# Fitting a nanobody to an RNA helicase

The surface we examined, on an RNA helicase from Bifidobacterium simiarum, consisted mostly of loops and short strands, rich in aromatic side chains and bordered by helices. A nanobody covered it with all three CDR loops and part of its framework. Every structure and binding effect here was predicted by computer, and none was measured.

The target, possibly a single domain: MTDDIRIQLDYLQGPIWISDYETGEPLTGNTIVDTDLEVRRINKEISDLYTSYYEIDSHGQACWFNEEKEKSDKPRMLHLLQQLNKRLSVINDGSFIVDDRETPRVEAL

The starting nanobody: QVQLVESGGGLVQAGGSLRLSCAASGRTFRIAAMGWFRQAPGKEREFVAVVLWITGRTDYAHSVKGRFTISRDNAKNTVYLQMNSLKPEDTAVYYCAVEQALPGRTLYEYWGQGTQVTVSS

Predicted complex (target, then binder):
Amino acid sequence: MTDDIRIQLDYLQGPIWISDYETGEPLTGNTIVDTDLEVRRINKEISDLYTSYYEIDSHGQACWFNEEKEKSDKPRMLHLLQQLNKRLSVINDGSFIVDDRETPRVEAL
Amino acid sequence: QVQLVESGGGLVQAGGSLRLSCAASGRTFRIAAMGWFRQAPGKEREFVAVVLWITGRTDYAHSVKGRFTISRDNAKNTVYLQMNSLKPEDTAVYYCAVEQALPGRTLYEYWGQGTQVTVSS
Repeated sequence: MTDDIRIQLDYLQGPIWISDYETGEPLTGNTIVDTDLEVRRINKEISDLYTSYYEIDSHGQACWFNEEKEKSDKPRMLHLLQQLNKRLSVINDGSFIVDDRETPRVEAL
Repeated sequence: QVQLVESGGGLVQAGGSLRLSCAASGRTFRIAAMGWFRQAPGKEREFVAVVLWITGRTDYAHSVKGRFTISRDNAKNTVYLQMNSLKPEDTAVYYCAVEQALPGRTLYEYWGQGTQVTVSS
């Protein structure tokens, strides 16, 4: 049996679906993915970076998603996603397949 | 689908203090921020204070910085505004707002009905 590991970002979700947004711990049900400390570290770093795009807004709203910040941050986010994919490839014993929906989205920014 | 109930408004003399509360209920998942705005008669609604829900980062309008403090209780989906050294120009209806993050980087904003704060000289 082969697990599907989705990579996708939204507010308090991802990059690995599903994760604990406070700790970065993946909760996929695949023990290799869920227990790797380096995956957890990179997962958390990406999540924190993405959450930082939701900013305090002086435009009469409490907060907003800063698209310009995300666009300017593109090289950094791509680097982190590449690090995550690289680590996942290194630890993969054949028990999972990565479905990375986020890297193509960020490439197109 | 998110309901906001403000409380704590009232009449106070200049130099006094009030503490406003706002509780969010209903479909309160993925709150990105909660904040306070105010509107005096005949004026545009203006920003007062905000807290980012996960990080706890705050910001304030220049006119209230140093006098007002926003805080949150994540477990209760509640935000507070401690208002000290109140001035007559702080007189307004104070509105609570919540920003709910939806899929696709969309934010939906909900507003309370407001609570009156009146500062007499």

Numbering ran sequentially along each chain, without an antibody scheme. At each step, a script mutated the best design so far, which we called the template.

## CDR3 and CDR1 against the target's loops

The first step put lysine in place of Leu102, a CDR3 residue that grazed the target's Asp10. Our calculations indicated that this strongly disfavored complex formation, and the template stayed. No reliable binding pose emerged, so a nearby opposite charge was evidently no guarantee of a gain.

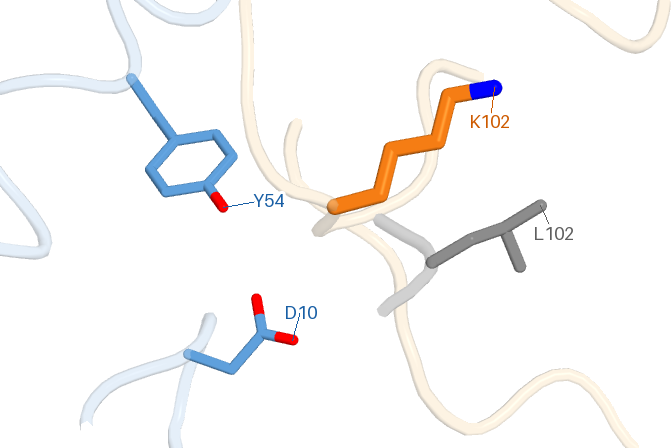
Lysine (orange) in place of Leu102 (gray), laid onto the template's pose, with target Asp10 and Tyr54 (blue). Here and below, any dashes link polar atoms that lie close in one sampled model; the text follows the consensus of the predictions, so the two can differ.

Next came serine in place of Phe29, tyrosine in place of Arg30 and arginine in place of Tyr108. Only Arg30 had a steady contact, with target Tyr11. With these applied, predicted binding went up, and this became the template. Tyr30 lay against target Tyr11, Leu12 and Gln13. Its broad ring may have helped, though no mutation was tested alone.

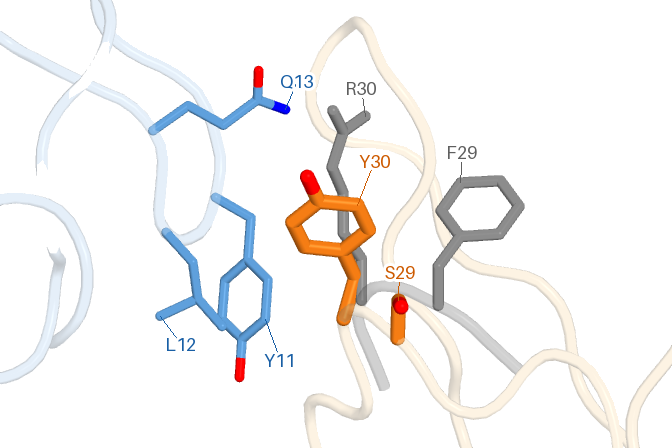
Tyrosine in place of Arg30 and serine in place of Phe29, with target Tyr11, Leu12 and Gln13.

Then glycine went in place of Ala33, which rested on target Cys63. The variant was annotated as enhancing predicted affinity and was carried forward. Gly33 only brushed target Ala62 and Cys63, so losing the methyl group perhaps relieved crowding.

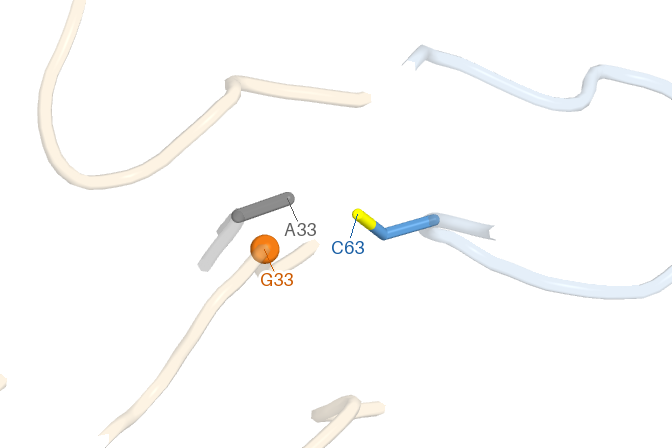
Glycine in place of Ala33, with target Cys63.

Further along CDR1, tyrosine went in place of Gly35, which lightly touched target Ala62. This was expected to weaken binding greatly, and glycine stayed. No dependable complex was modelled, plausibly because the ring had no room.

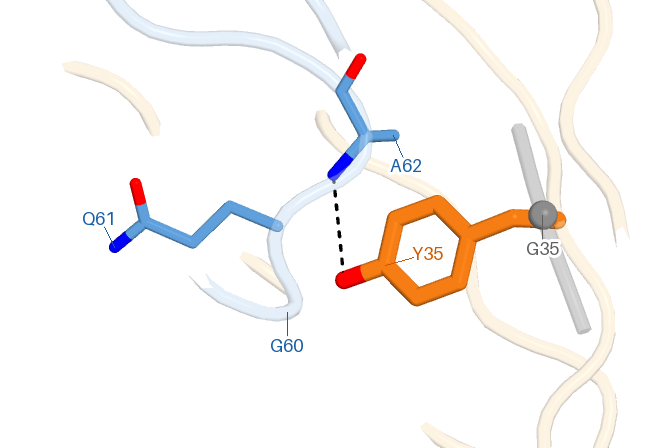
Tyrosine in place of Gly35, with target Gly60, Gln61 and Ala62.

The next step put threonine in place of Tyr30, leucine in place of Ala32 and methionine in place of Ile54. Tyr30 had covered target residues 11 to 13, Ala32 met target Tyr11 and Cys63, and Ile54 in CDR2 met target Leu12 and Tyr21. Judged against the template, the modelled hold was far looser, and the variant was dropped. Thr30 scarcely reached target Tyr11, while Leu32 added target Tyr54, Met54 kept the same partners and binder Arg57 settled on target Ile56. Lost aromatic packing or crowding could have been responsible.

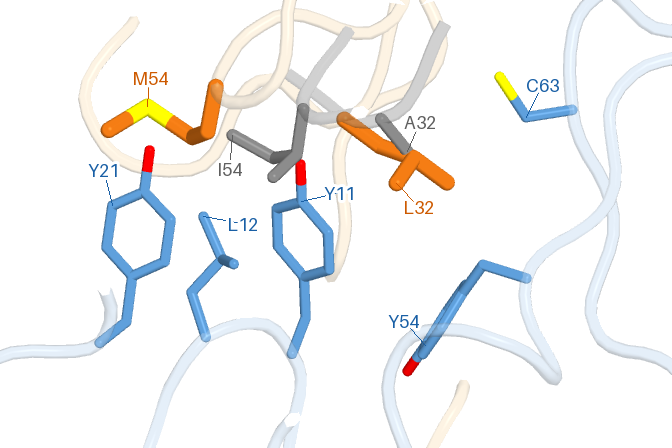
Methionine in place of Ile54 and leucine in place of Ala32, with target Tyr11, Leu12, Tyr21, Tyr54 and Cys63.

Asparagine then went in place of Gly33, beside target Ala62 and Cys63. The calculations indicated that complex formation was heavily disfavored, so glycine remained. No convincing pose appeared, consistent with a tight space.

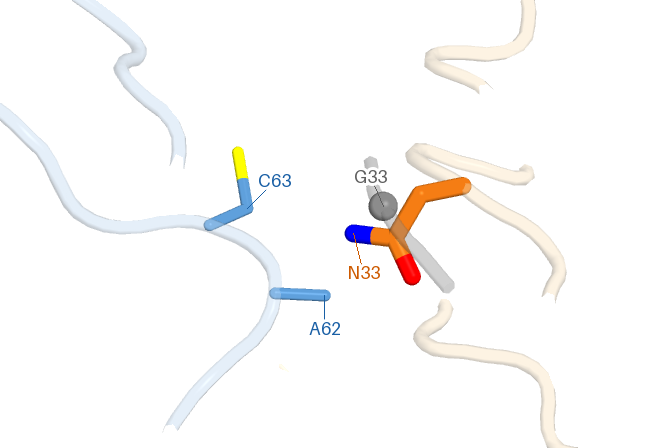
Asparagine in place of Gly33, with target Ala62 and Cys63.

Glutamine in place of that same Gly33 came with valine in place of Ile54, which touched target Leu12 and Tyr21, and proline in place of Ala101, which touched target Tyr11. With all three applied, predicted binding fell steeply, and none was kept. The model found no trustworthy pose. Bulk at position 33 was one suspect, but proline could also have distorted CDR3.

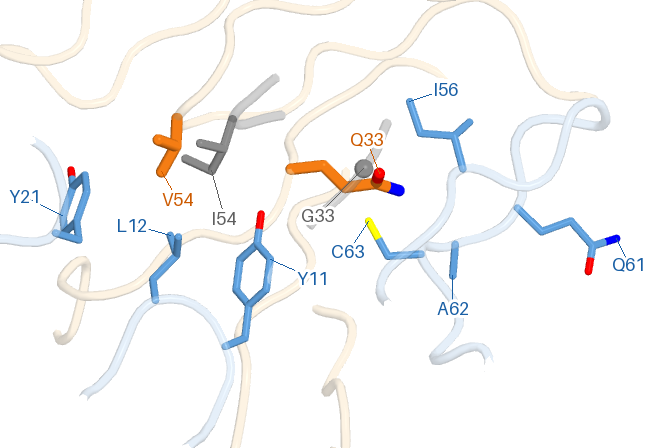
Valine in place of Ile54 and glutamine in place of Gly33, with target residues including Leu12, Tyr21, Ala62 and Cys63.

## The base and middle of CDR3

Methionine went in place of Glu99, which lay against target Ala62 and Cys63. This variant was classed as sharply lowering predicted affinity and was set aside. Met99 kept both contacts and added target Gln61, but a long nonpolar chain may have suited the target's polar backbone poorly.

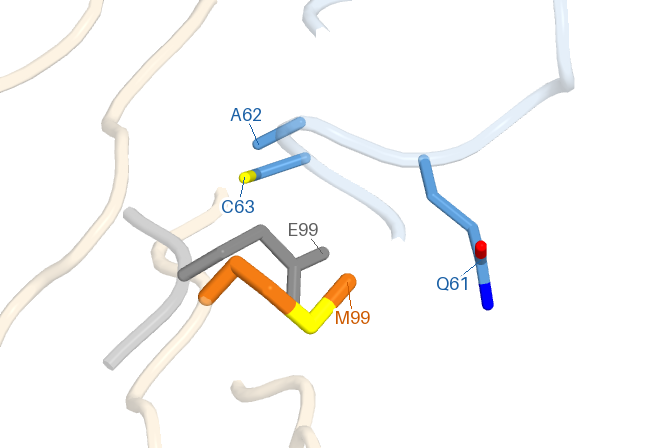
Methionine in place of Glu99, with target Gln61, Ala62 and Cys63.

Tyrosine followed in place of Leu102, at the edge of target Asp10. It was expected to weaken binding, so leucine stayed. Tyr102 made the same faint contact, and binder Arg105 gained a hydrogen bond to the backbone of target Leu9. These contacts did not explain the loss.

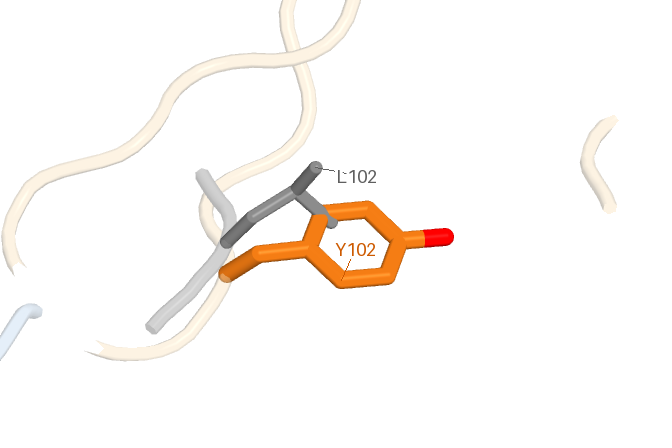
Tyrosine in place of Leu102, with no target residue close enough to draw.

## CDR2 and neighboring CDR1

Valine in place of Ile54, over target Leu12 and Tyr21, was now tried alone. The modelled hold was neither clearly firmer nor looser, and the template stood. Valine kept both contacts, suggesting that isoleucine's extra carbon was dispensable.

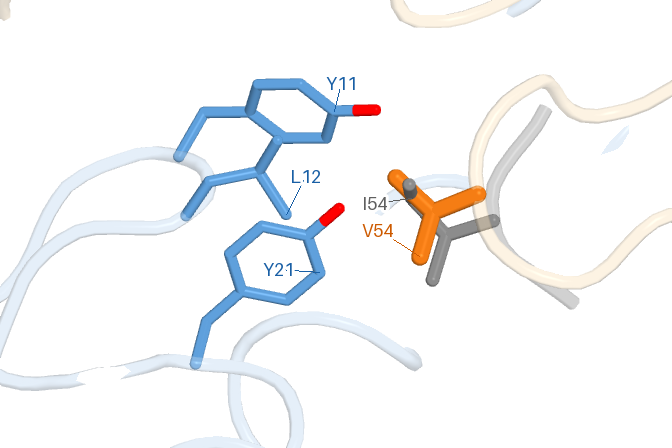
Valine in place of Ile54, with target Tyr11, Leu12 and Tyr21.

The same mutation was then paired with leucine in place of Arg57, which skimmed target Ile56. Our calculations indicated that the pair favored complex formation, and both entered the template. Since valine alone was neutral, leucine probably made the difference, at least in this pairing. The contacts were unchanged and offered no explanation, though a nonpolar neighbor might have suited target Ile56.

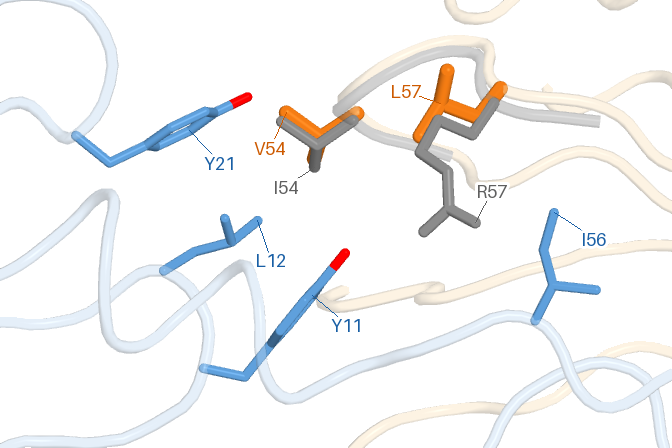
Valine in place of Ile54 and leucine in place of Arg57, with target Tyr11, Leu12, Tyr21 and Ile56.

In CDR1, phenylalanine went in place of Gly33, still just touching target Ala62 and Cys63. With it, predicted binding dropped sharply, and glycine was retained. No reliable pose was found, again suggesting too little space for a side chain.

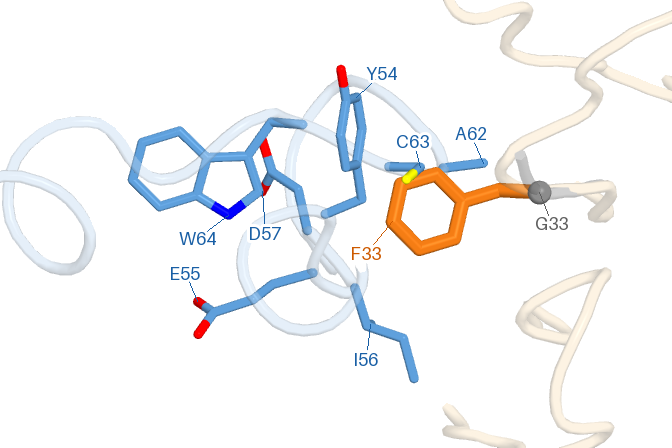
Phenylalanine in place of Gly33, laid onto the template's pose, with target residues including Tyr54, Ile56, Ala62, Cys63 and Trp64.

## CDR3 along the target's backbone

Serine went in place of Gly104, whose backbone hydrogen-bonded to target Asp10. The variant was annotated as roughly preserving predicted affinity, and the template was unchanged. The bond persisted, presumably because it needed no side chain.

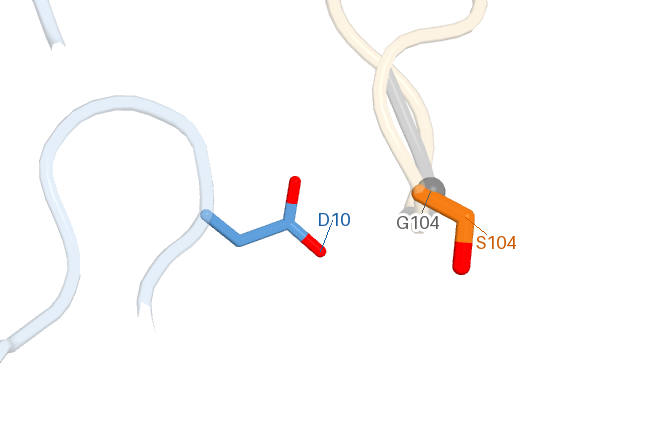
Serine in place of Gly104, with target Asp10.

Another step put serine in place of Glu99, which by then rested on target Gln61, Ala62 and Cys63. This was expected to improve binding and became the template. Ser99 hydrogen-bonded to the backbone of target Ala62 and Cys63, while binder Glu109 gained a contact with target Gln61 and its own bond to the Ala62 backbone. A short polar side chain apparently satisfied that backbone and left room for a neighbor.

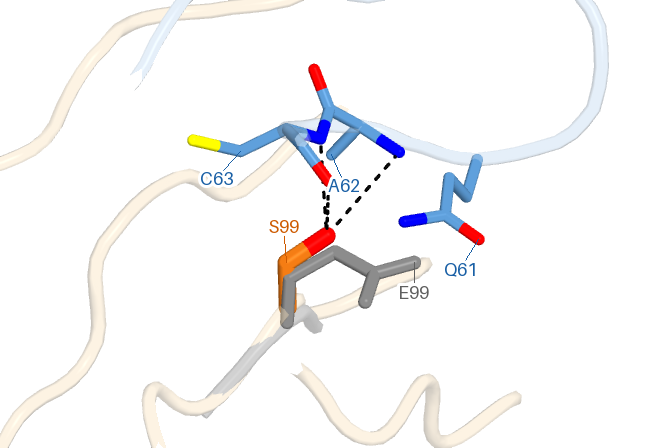
Serine in place of Glu99, with target Gln61, Ala62 and Cys63.

Both of those backbone partners were then mutated, with phenylalanine in place of Ser99 and tyrosine in place of Glu109. Against the template, the computed hold was much looser, and neither was kept. Phe99 touched target Ala62 and Cys63 without hydrogen bonds, though Tyr109 bonded to the Cys63 backbone. Binder Ala32 lost target Cys63, and binder Phe37 shifted from target Gly60 and Gln61 to Ala62. The added bulk may have displaced the target's loop.

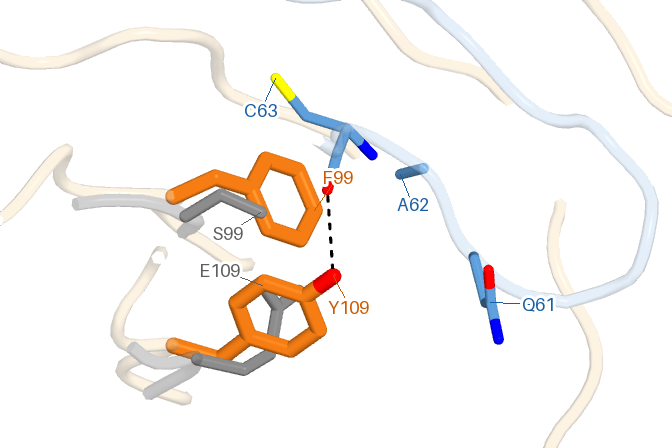
Phenylalanine in place of Ser99 and tyrosine in place of Glu109, with target Gln61, Ala62 and Cys63.

Then came proline in place of Gly33, histidine in place of Leu52 and valine in place of Leu107. Gly33 bordered target Ala62 and Cys63, Leu52 met target Ile56 and Cys63, and Leu107 nestled among target Tyr54, Cys63, Trp64 and Phe65. The calculations indicated that this strongly disfavored complex formation, and the template stayed. With no dependable pose, we could not separate crowding at position 33 from lost leucine packing.

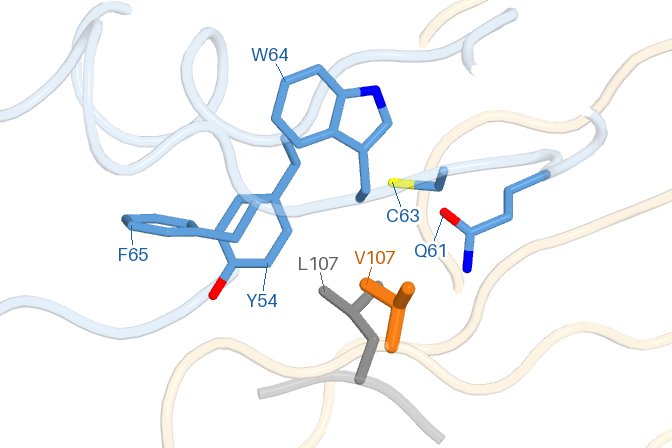
Valine in place of Leu107, with target Tyr54, Gln61, Cys63, Trp64 and Phe65.

## The whole interface

The best design carried Ser29, Tyr30, Gly33, Val54, Leu57, Ser99 and Arg108, and was predicted to bind far better than the starting nanobody.

Its sequence: QVQLVESGGGLVQAGGSLRLSCAASGRTSYIAGMGWFRQAPGKEREFVAVVLWVTGLTDYAHSVKGRFTISRDNAKNTVYLQMNSLKPEDTAVYYCAVSQALPGRTLREYWGQGTQVTVSS

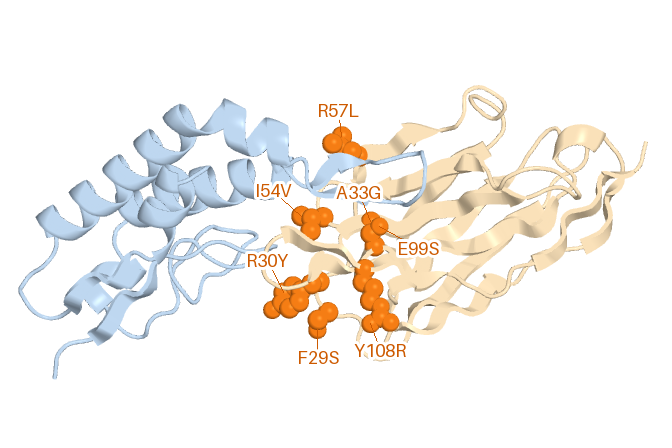
The final complex, with the target pale blue, the binder pale orange and side chains that differ from the start as orange spheres.

So what did this target want? Facing its Ala62 and Cys63, the predictions favored small binder residues: glycine at 33 and 35, and a hydrogen-bonding serine at 99, supported by Glu109. Around that center, the favored design packed Tyr30 on target Tyr11 and Gln13, Leu52 on target Ile56 and Cys63, and Leu107 among the target's aromatic rings, although none of these three was tested alone. Valine or isoleucine served at binder position 54, and leucine was preferred at 57 and 102. The predictions argued against lysine or tyrosine at 102, large nonpolar side chains at 99, and added bulk at 33 or 35.